The binder covers a patch on a bacterial acetyltransferase where a helix runs into a loop. The helix presents acidic side chains beside a valine and a tyrosine, while the loop offers an isoleucine and exposed backbone. All structures and binding effects described here are computed, not measured.

Target sequence: MTANVERASRPDAAGAEHRESARFEIRRLARADIPELIDLCREHAVYEGAIYEETGQADRLADALFGAAPSLHGWFVLQSGAACGFMTATIDFATWTARSFVHMDCLYLRPEARGKGAGRALIASLRDFARQRDCDLIQWQTPPSNELGIRFYDGIGAVNKPKLRYFLNV

Starting minibinder, 70 residues: GKPVPRRTVEFLAGRPTRALRDFADKLIPQLAEASKSDSDKARRRRAQIREYLEAVDGILADHAAQARND

This is the structural model for those sequences.
């Protein structure tokens, strides 16, 4: 399941966000990060009520992220040097506009990093990535039951549009 | 099936009892769906789901034992 995104932070309700606790560092994934990326994917799957598949993921993730023509792009968000979340994205193409756009595949924060601005920092990095790739649009999906994620996405100004997602085995 | 990874067990153990029950409730229909096939993929998935359910049951039992002793 791809659009599994957890709400990273709550907007301040009345400007009562007293003490933002920590600065978050955002950085691109490196090959050495794959074991911890997989740990975060397992947590993300549990949070979404699913089990992360583990047949060859490390090798396939390495090829997708760090191969000659990367098809996947990734970031960690770190607090005090320790990863506390991750985000991944792909570049897709829209036939009608004849333009590329960014597809956000995963956004996950460990519970202790939520409500502190880490999700907004990841989204800001994704906007920068999109601009560098001459994309003016980012799209993603989230289940209707992901109320926390939906509130976060609405709070950053994203607009949702209903569609049915189809799956066909080949 | 492979055992649930240690870091994942630690993550589960830190979740509230309600969240653990909700997770188990979401896995049960997935086990039923995986039981409709006898493919190797379906067998591995059933085994994985059972490992997770067993881990959750153990954690819930530990939570209950600690609540009685507190």
């Amino acid at each position: 399941m791809t659009a599994n995104v957890e709400r990273a932070s709550r907007p301040d309700a009345a400007g009562a966000e007293h003490r933002e606790s920590a600065r978050f560092e955002i950085r691109r994934l490196a090959r050495a990060d794959i074991p911890e990326l997989i740990d975060l994917c397992r947590e993300h799957a549990v949070y979404e009520g699913a089990i992360y598949e583990e047949t060859g993921q490390a090798d396939r993730l390495a090829d997708a992220l760090f191969g000659a023509a990367p098809s996947l792009h990734g970031w960690f968000v770190l607090q005090s040097g320790a990863a506390c979340g991750f985000m991944t994205a792909t570049i897709d193409f829209a036939t009608w506009t004849a333009r590329s756009f960014v597809h956000m595949d995963c956004l996950y924060l460990r519970p202790e990093a939520r409500g502190k601005g880490a999700g907004r920092a990841l989204i800001a990095s994704l906007r920068d990535f999109a601009r560098q790739r001459d994309c003016d649009l980012i799209q993603w999906q989230t289940p209707p039951s992901n109320e926390l994620g939906i509130r976060f996405y609405d709070g950053i100004g994203a607009v949702n549009k209903p569609k049915l997602r189809y799956f066909l085995n080949v | 099936g492979k055992p649930v990874p240690r870091r994942t067990v630690e993550f589960l153990a830190g979740r509230p009892t309600r969240a653990l029950r909700d997770f188990a409730d979401k896995l049960i229909p997935q086990l039923a769906e995986a039981s409709k096939s006898d493919s190797d993929k379906a067998r591995r998935r059933r085994a994985q789901i059972r490992e997770y359910l067993e881990a959750v049951d153990g954690i819930l039992a530990d939570h209950a034992a600690q609540a009685r002793n507190d």

Initially, binder residues Pro5, Arg7, Phe11 and Arg15 lie along the target helix, and the binder's second and third helices gather around target Gly49 and Ile51. Each round makes one or more replacements in the parent sequence, the best design so far, and only an improved variant becomes the new parent.

## Round 1: Phe11

When introduced into this binder, Phe11 to Tyr has essentially no effect on predicted binding. Phe11, in the first helix, rests against target Glu43, Val46 and Pro111, and tyrosine keeps all but Pro111. Elsewhere, binder Lys2 gains a hydrogen bond to target Thr55, Pro5 shifts from target Arg42 to Glu54, and binder Ile49 leaves target Ile51. These gains and losses may cancel, and the parent keeps phenylalanine.

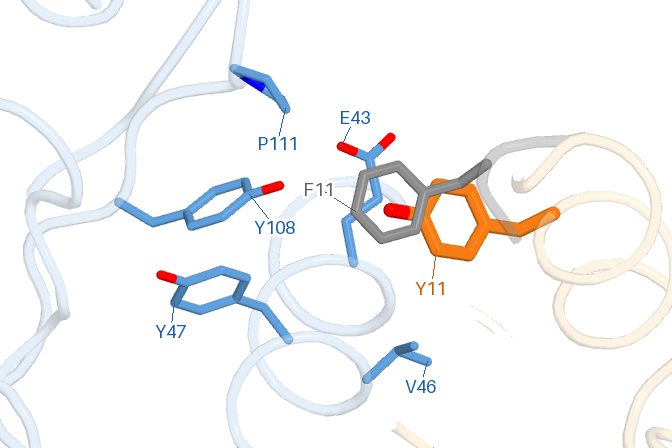
Phe11 to Tyr, with the old side chain in gray, the new one in orange, and target Glu43, Val46, Tyr47, Tyr108 and Pro111 in blue. These views use one predicted model apiece and draw its polar contacts as dashes; the discussion ignores those that don't recur across predictions.

## Round 2: Phe23 and Arg45

For the variant combining Phe23 to Lys and Arg45 to Val, predicted affinity declines. Phe23, in the second helix, covers target Val46 and Gly49, whereas Arg45, in the third, only grazes target Ile51. The variant cannot be placed reliably on the target. Putting a charge on a nonpolar patch is a plausible cause, although the replacements are not separated.

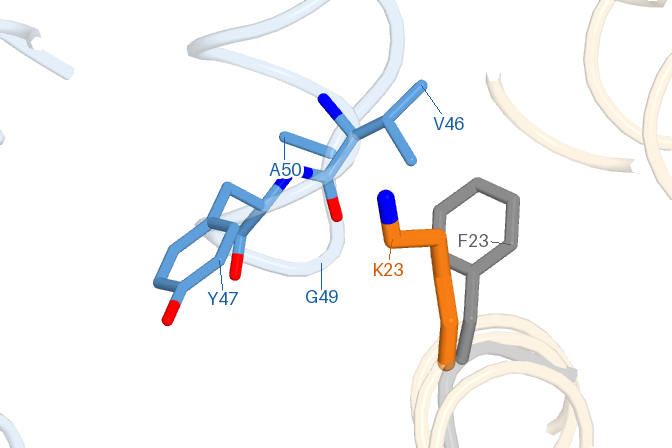
Phe23 to Lys, overlaid on the parent's pose, with target Val46, Tyr47, Gly49 and Ala50.

## Round 3: Pro5

With Pro5 to Trp, the binder is expected to bind less tightly. Pro5 lies in the loop before the first helix and touches target Arg42. No dependable bound arrangement emerges for tryptophan, which may be too bulky here or may leave the loop without proline's stiffness.

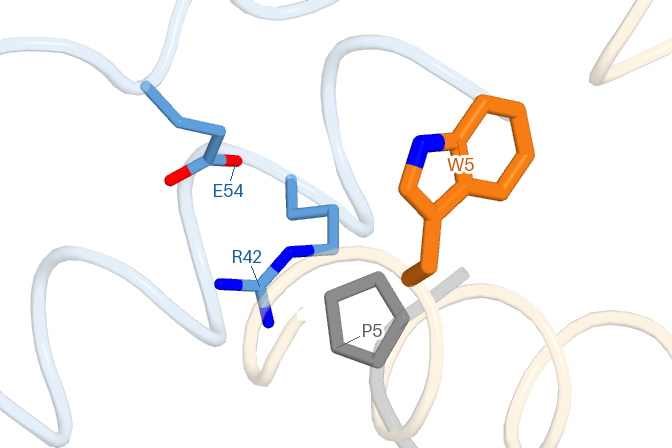
Pro5 to Trp, with target Arg42 and Glu54.

## Round 4: Arg7 and Arg15

The joint effect of Arg7 to Asn and Arg15 to Lys is reduced target engagement in the model. In the parent, Arg7 of the first helix forms a salt bridge with target Asp39, and Arg15, in the following loop, lies against target Tyr47. Asparagine lacks the charge and lysine lacks the flat guanidinium group. Either loss could matter, but the variant's position is too uncertain to tell.

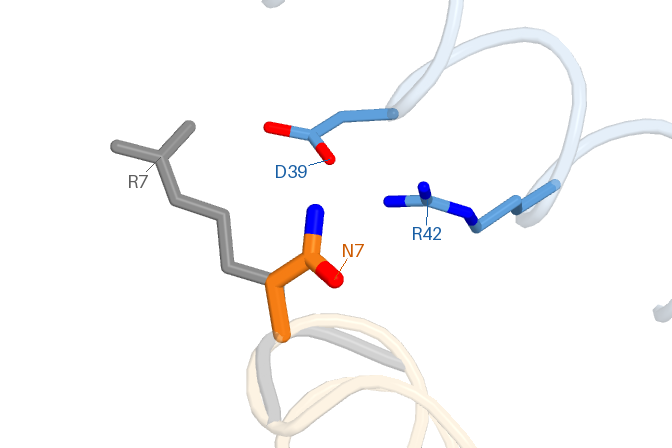
Arg7 to Asn, overlaid on the parent's pose, with target Asp39 and Arg42.

## Round 5: Pro16

Introducing Pro16 to Ser impairs predicted binding. This loop proline has no lasting contact with the target, and the variant has no well-defined placement, so contacts do not explain the result. Proline may help shape the connection between the first two helices.

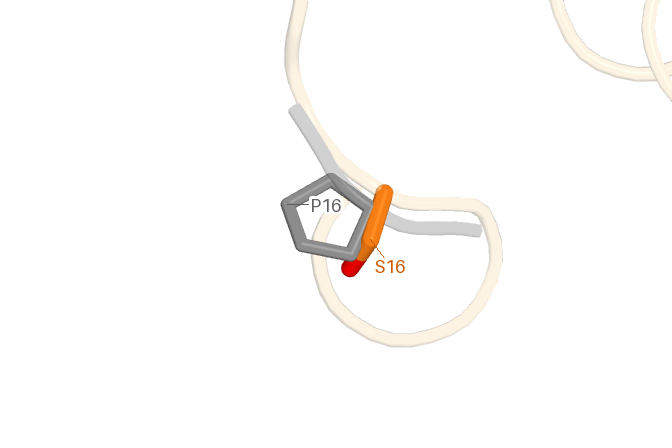
Pro16 to Ser, overlaid on the parent's pose, with no target residue near enough to draw.

## Round 6: Phe23 and Ala67

For the variant with Phe23 to Tyr and Ala67 to Gly, computed affinity improves. Tyr23 preserves the ring's packing against target Val46 and Gly49 and adds a hydrogen bond to the backbone of target Ala50. Position 67, in the binder's tail, has no steady target contact before or after. The new bond is an attractive explanation, though this pair does not isolate it. Both replacements enter the parent sequence.

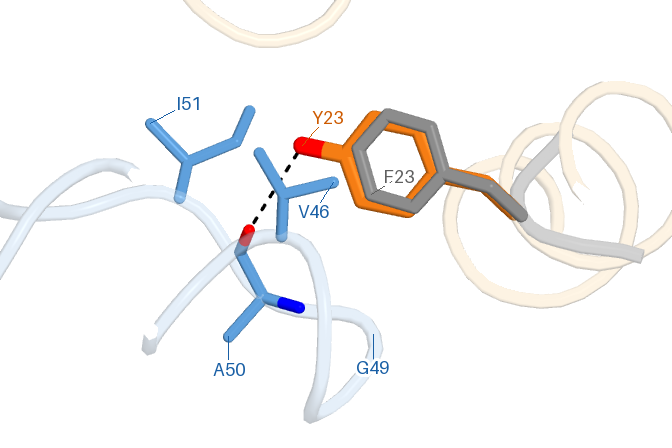
Phe23 to Tyr, with target Val46, Gly49, Ala50 and Ile51.

## Round 7: Phe11

With Phe11 to Lys, the binder is expected to bind much less tightly. In the current parent, the ring meets target Glu43, Val46 and Tyr47; with lysine, no trustworthy complex is found. Although lysine might seem a good partner for Glu43, the tolerance of tyrosine and not lysine suggests that broad aromatic packing matters more here.

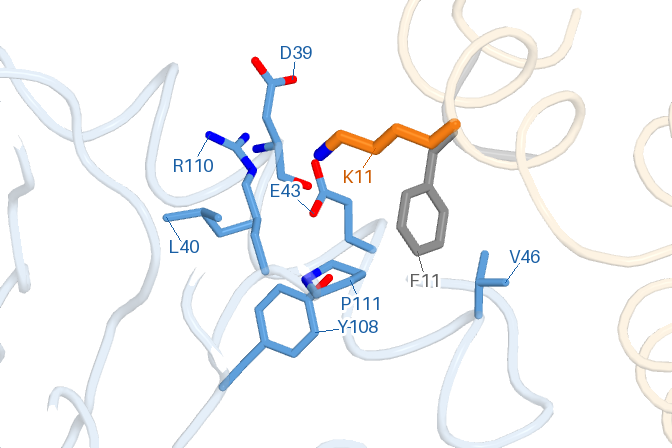
Phe11 to Lys, overlaid on the parent's pose, with target residues including Glu43, Val46 and Pro111.

## Round 8: Glu54

Changing binder Glu54 to Lys improves modelled engagement relative to the parent. Neither side chain at this third-helix position holds a contact with the target, so the interface offers no direct explanation. A more positive binder may suit the acidic patch at long range. Lys54 is carried forward.

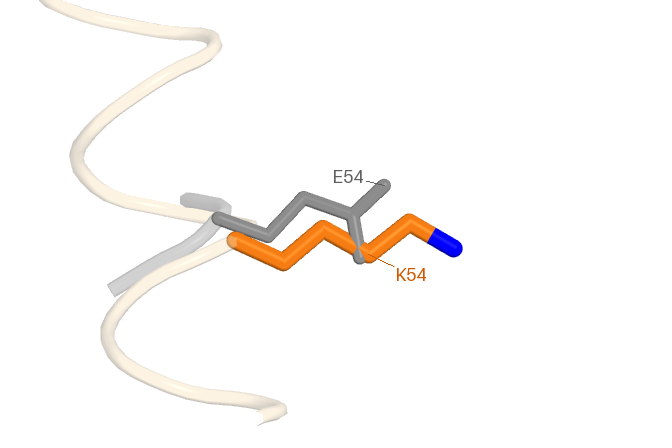
Binder Glu54 to Lys, with no target residue near enough to draw.

## Round 9: Gln30 and Ile49

When introduced together, Gln30 to Ser and Ile49 to Val impair predicted binding. Gln30, in the second helix, hydrogen-bonds to the backbone of target Gly49, a link that serine loses. Ile49, in the third, presses against target Ile51, which valine hardly reaches. Binder Pro5 also leaves target Arg42, and Arg7 moves away from the like charge of target Arg110. Both new side chains appear too short, but their separate costs are unknown.

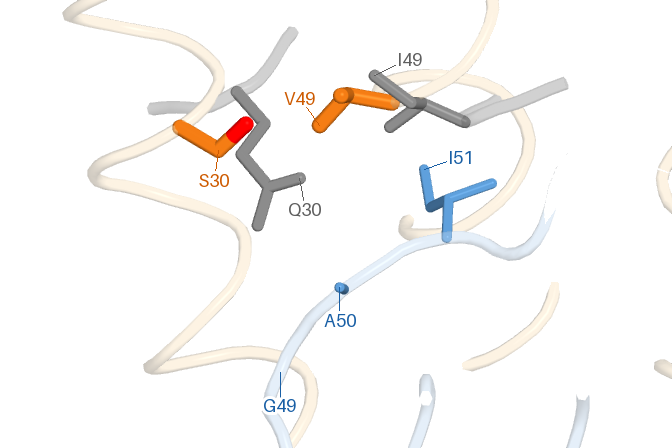
Ile49 to Val and Gln30 to Ser, with target Gly49, Ala50 and Ile51.

## Round 10: Leu27

For the Leu27 to Thr variant, predicted affinity falls sharply. Leu27, in the second helix, is part of the cluster enclosing target Ile51, and the variant cannot be positioned with confidence. Threonine is smaller, more polar and less suited to a helix, so it probably weakens that enclosure.

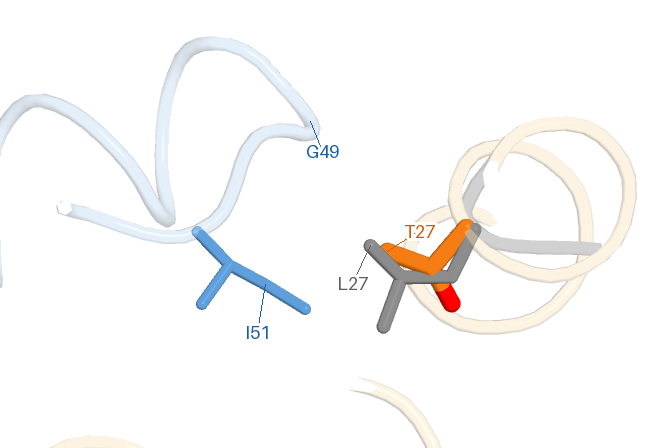
Leu27 to Thr, with target Gly49 and Ile51.

## Round 11: Leu12

With Leu12 to Arg, binding is expected to be far weaker. In the parent, Leu12 extends from the first helix to target Val46. The variant's binding mode is unresolved, but a likely difficulty is burying a charge against valine, which offers nothing to compensate for lost hydration.

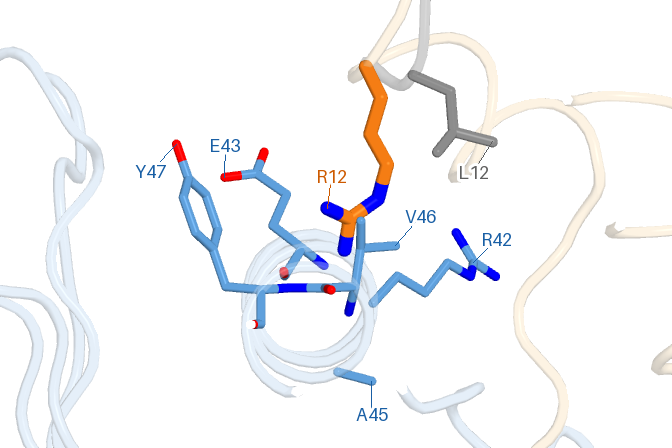
Leu12 to Arg, overlaid on the parent's pose, with target Arg42, Glu43, Ala45, Val46 and Tyr47.

## Round 12: Leu12 and Arg15

The combined effect of Leu12 to Phe and Arg15 to Lys is a large drop in modelled engagement. The original residues contact target Val46 and Tyr47, respectively, and the variant finds no convincing fit. A rigid ring may crowd position 12 despite being hydrophobic. However, Lys15 also appears in the weaker variant of round 4, so either replacement could be responsible.

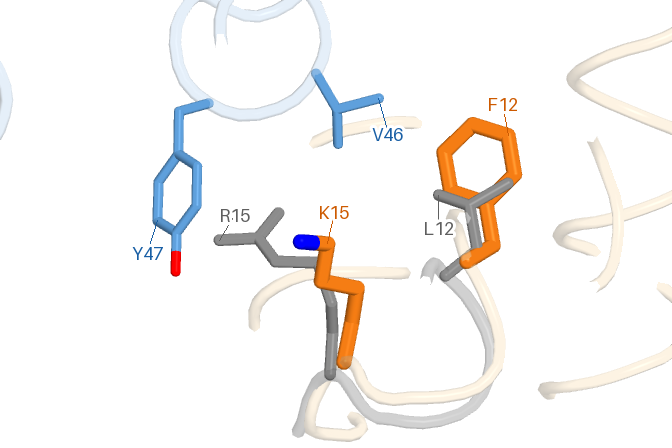
Arg15 to Lys and Leu12 to Phe, overlaid on the parent's pose, with target Val46 and Tyr47.

## Round 13: Leu12 and Ile28

Introducing Leu12 to Met with Ile28 to Lys greatly improves predicted binding. Methionine lies against target Val46 as leucine does, and position 28, in the second helix, has no persistent target contact in either form. The contacts thus leave the gain unexplained. Flexible, unbranched methionine may fit more closely, or lysine may better suit a position facing solvent. Both join the parent sequence.

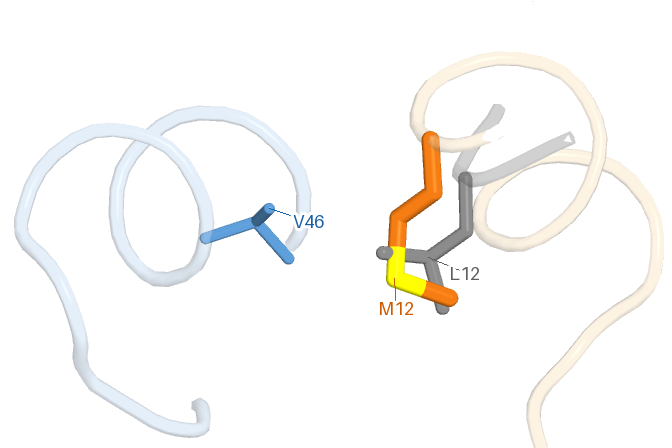
Leu12 to Met, with target Val46.

## Round 14: Arg7

For the Arg7 to Trp variant, computed affinity declines. In this parent, Arg7 forms salt bridges with target Glu36 and Asp39, despite the nearby positive charge of target Arg110. Tryptophan still packs against Asp39 and hydrogen-bonds to its backbone and to target Glu43. Binder Lys2 and Pro5 gain contacts with target Glu54, while Phe11 loses target Pro111. The new interactions apparently do not repay the lost charge pairing and packing.

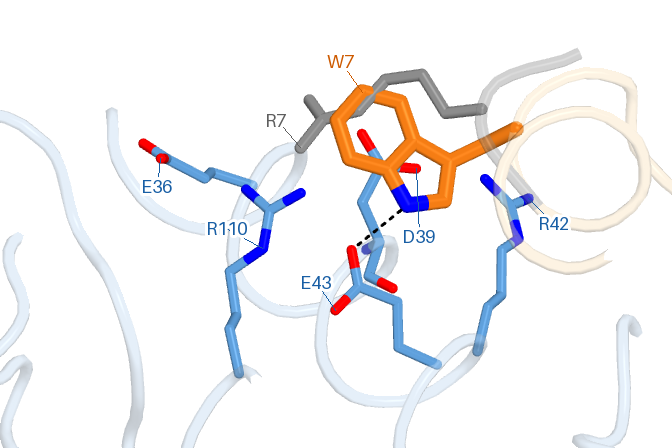
Arg7 to Trp, with target Glu36, Asp39, Arg42, Glu43 and Arg110.

## Round 15: Pro5 and Tyr52

With Pro5 to Glu and Tyr52 to Ile, the binder is expected to bind far less tightly. The parent sets Pro5 against target Arg42 and its own Tyr52, in the third helix, against target Ile51. Glutamate could in principle pair with Arg42, yet no reliable complex emerges. A looser loop, the missing ring or both may be responsible.

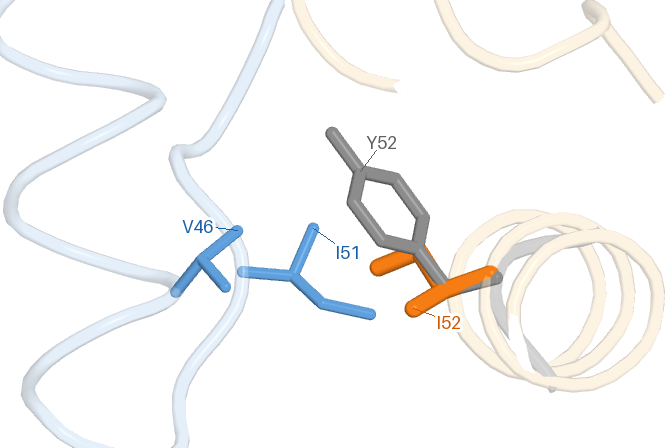
Binder Tyr52 to Ile, overlaid on the parent's pose, with target Val46 and Ile51.

## Round 16: Tyr23 and Tyr52

Together, Tyr23 to Gln and Tyr52 to Glu greatly reduce modelled engagement. Binder Tyr23 spans target Val46, Gly49 and Ala50, bonding to the Ala50 backbone, while binder Tyr52 covers target Ile51. Where the variant would sit is unclear. Exchanging both rings for polar side chains probably removes too much nonpolar surface, though neither can be singled out.

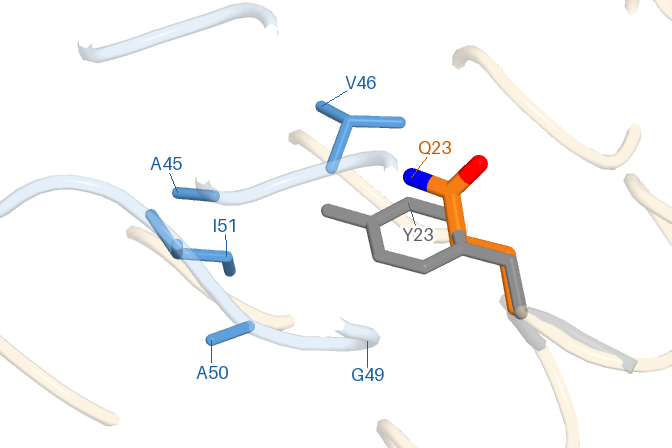
Tyr23 to Gln, overlaid on the parent's pose, with target Ala45, Val46, Gly49, Ala50 and Ile51.

## Round 17: Tyr23 and Gln30

When introduced into the parent, Tyr23 to Phe and Gln30 to Leu impair predicted binding. Phenylalanine retains target Val46 and Gly49 but loses the packing and hydrogen bond at Ala50. Leucine merely brushes Gly49 and cannot replace glutamine's bond to it. Binder Arg45 gains a hydrogen bond to the backbone of target Ile51, apparently without making up the difference. The result suggests that one or both of the original backbone bonds matter.

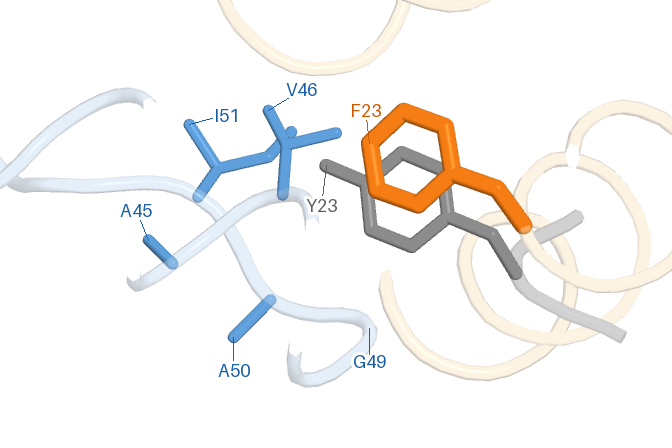
Tyr23 to Phe, with target Ala45, Val46, Gly49, Ala50 and Ile51.

## Round 18: Met12 and Gln48

For the variant with Met12 to Arg and Gln48 to Met, predicted affinity drops steeply. Met12 contacts target Val46, while Gln48, in the third helix, touches target Ile51 and hydrogen-bonds to the backbone of target Tyr52. The variant yields no credible bound structure. Arginine at position 12 is already costly alone in round 11, so little can be concluded about Met48, although its side chain cannot reproduce that bond.

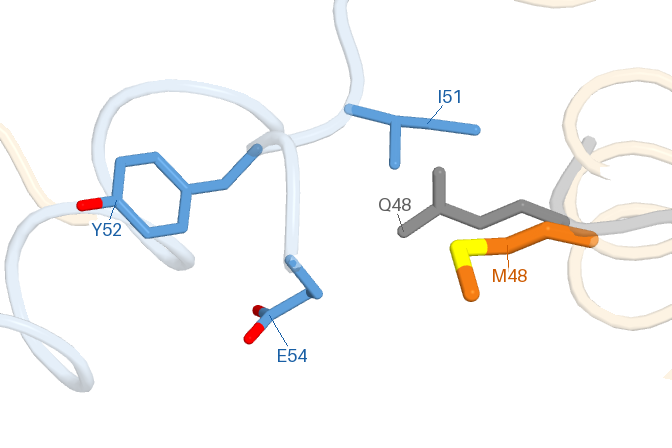
Gln48 to Met, overlaid on the parent's pose, with target Ile51, Tyr52 and Glu54.

## Round 19: Tyr52

With Tyr52 to Leu, the binder is expected to bind less tightly. Leucine still meets target Ile51, and binder Gln30 gains a contact with the same residue, so no lost partner accounts for the decline. The broad tyrosine ring may cover Ile51 more fully or better support neighboring binder side chains. The parent keeps tyrosine.

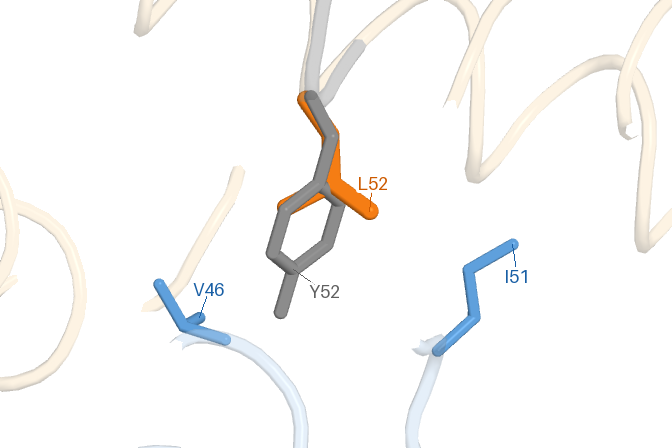
Binder Tyr52 to Leu, with target Val46 and Ile51.

## What the target asks of a binder

The best design of the series carries Leu12 to Met, Phe23 to Tyr, Ile28 to Lys, Glu54 to Lys and Ala67 to Gly. It is predicted to bind far better than the starting design, and its interface is modelled with confidence.

Final sequence: GKPVPRRTVEFMAGRPTRALRDYADKLKPQLAEASKSDSDKARRRRAQIREYLKAVDGILADHAAQGRND

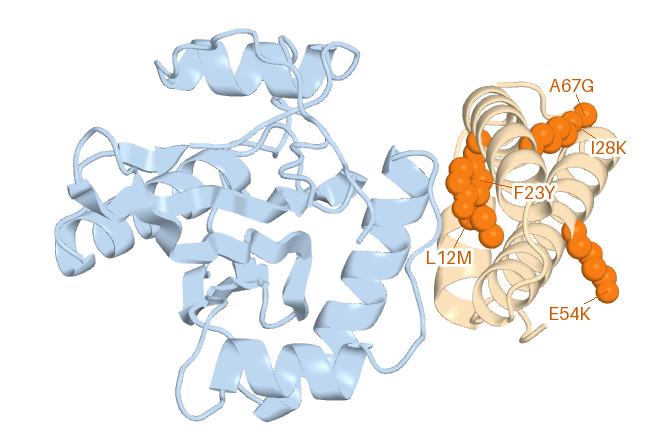
The final complex, with the target in pale blue, the binder in pale orange and side chains that differ from the start as orange spheres.

Along the target helix, the predictions favor arginine at binder position 7 to pair with Glu36 and Asp39, and nonpolar cover for Val46 from an aromatic ring at 11 and a flexible hydrophobic side chain at 12. The best design has methionine there, together with lysine at 28, and retains Pro5 against target Arg42 and Arg15 against target Tyr47.

At the target loop, they favor enclosing Ile51 with binder Leu27, Ile49 and Tyr52. Around this packing, binder Tyr23, Gln30 and Gln48 reach the backbone of target Ala50, Gly49 and Tyr52, respectively, although the evidence for these bonds and for Ile49 comes from paired replacements. Away from the interface, the binder fares better with proline at 16 and lysine at 54.

The predictions disfavor charged side chains facing target Val46, smaller or more polar ones around target Ile51, and tryptophan at binder positions 5 or 7. Overall, they favor close nonpolar packing on Val46 and Ile51, bordered by salt bridges to the target helix and hydrogen bonds to the backbone of its loop.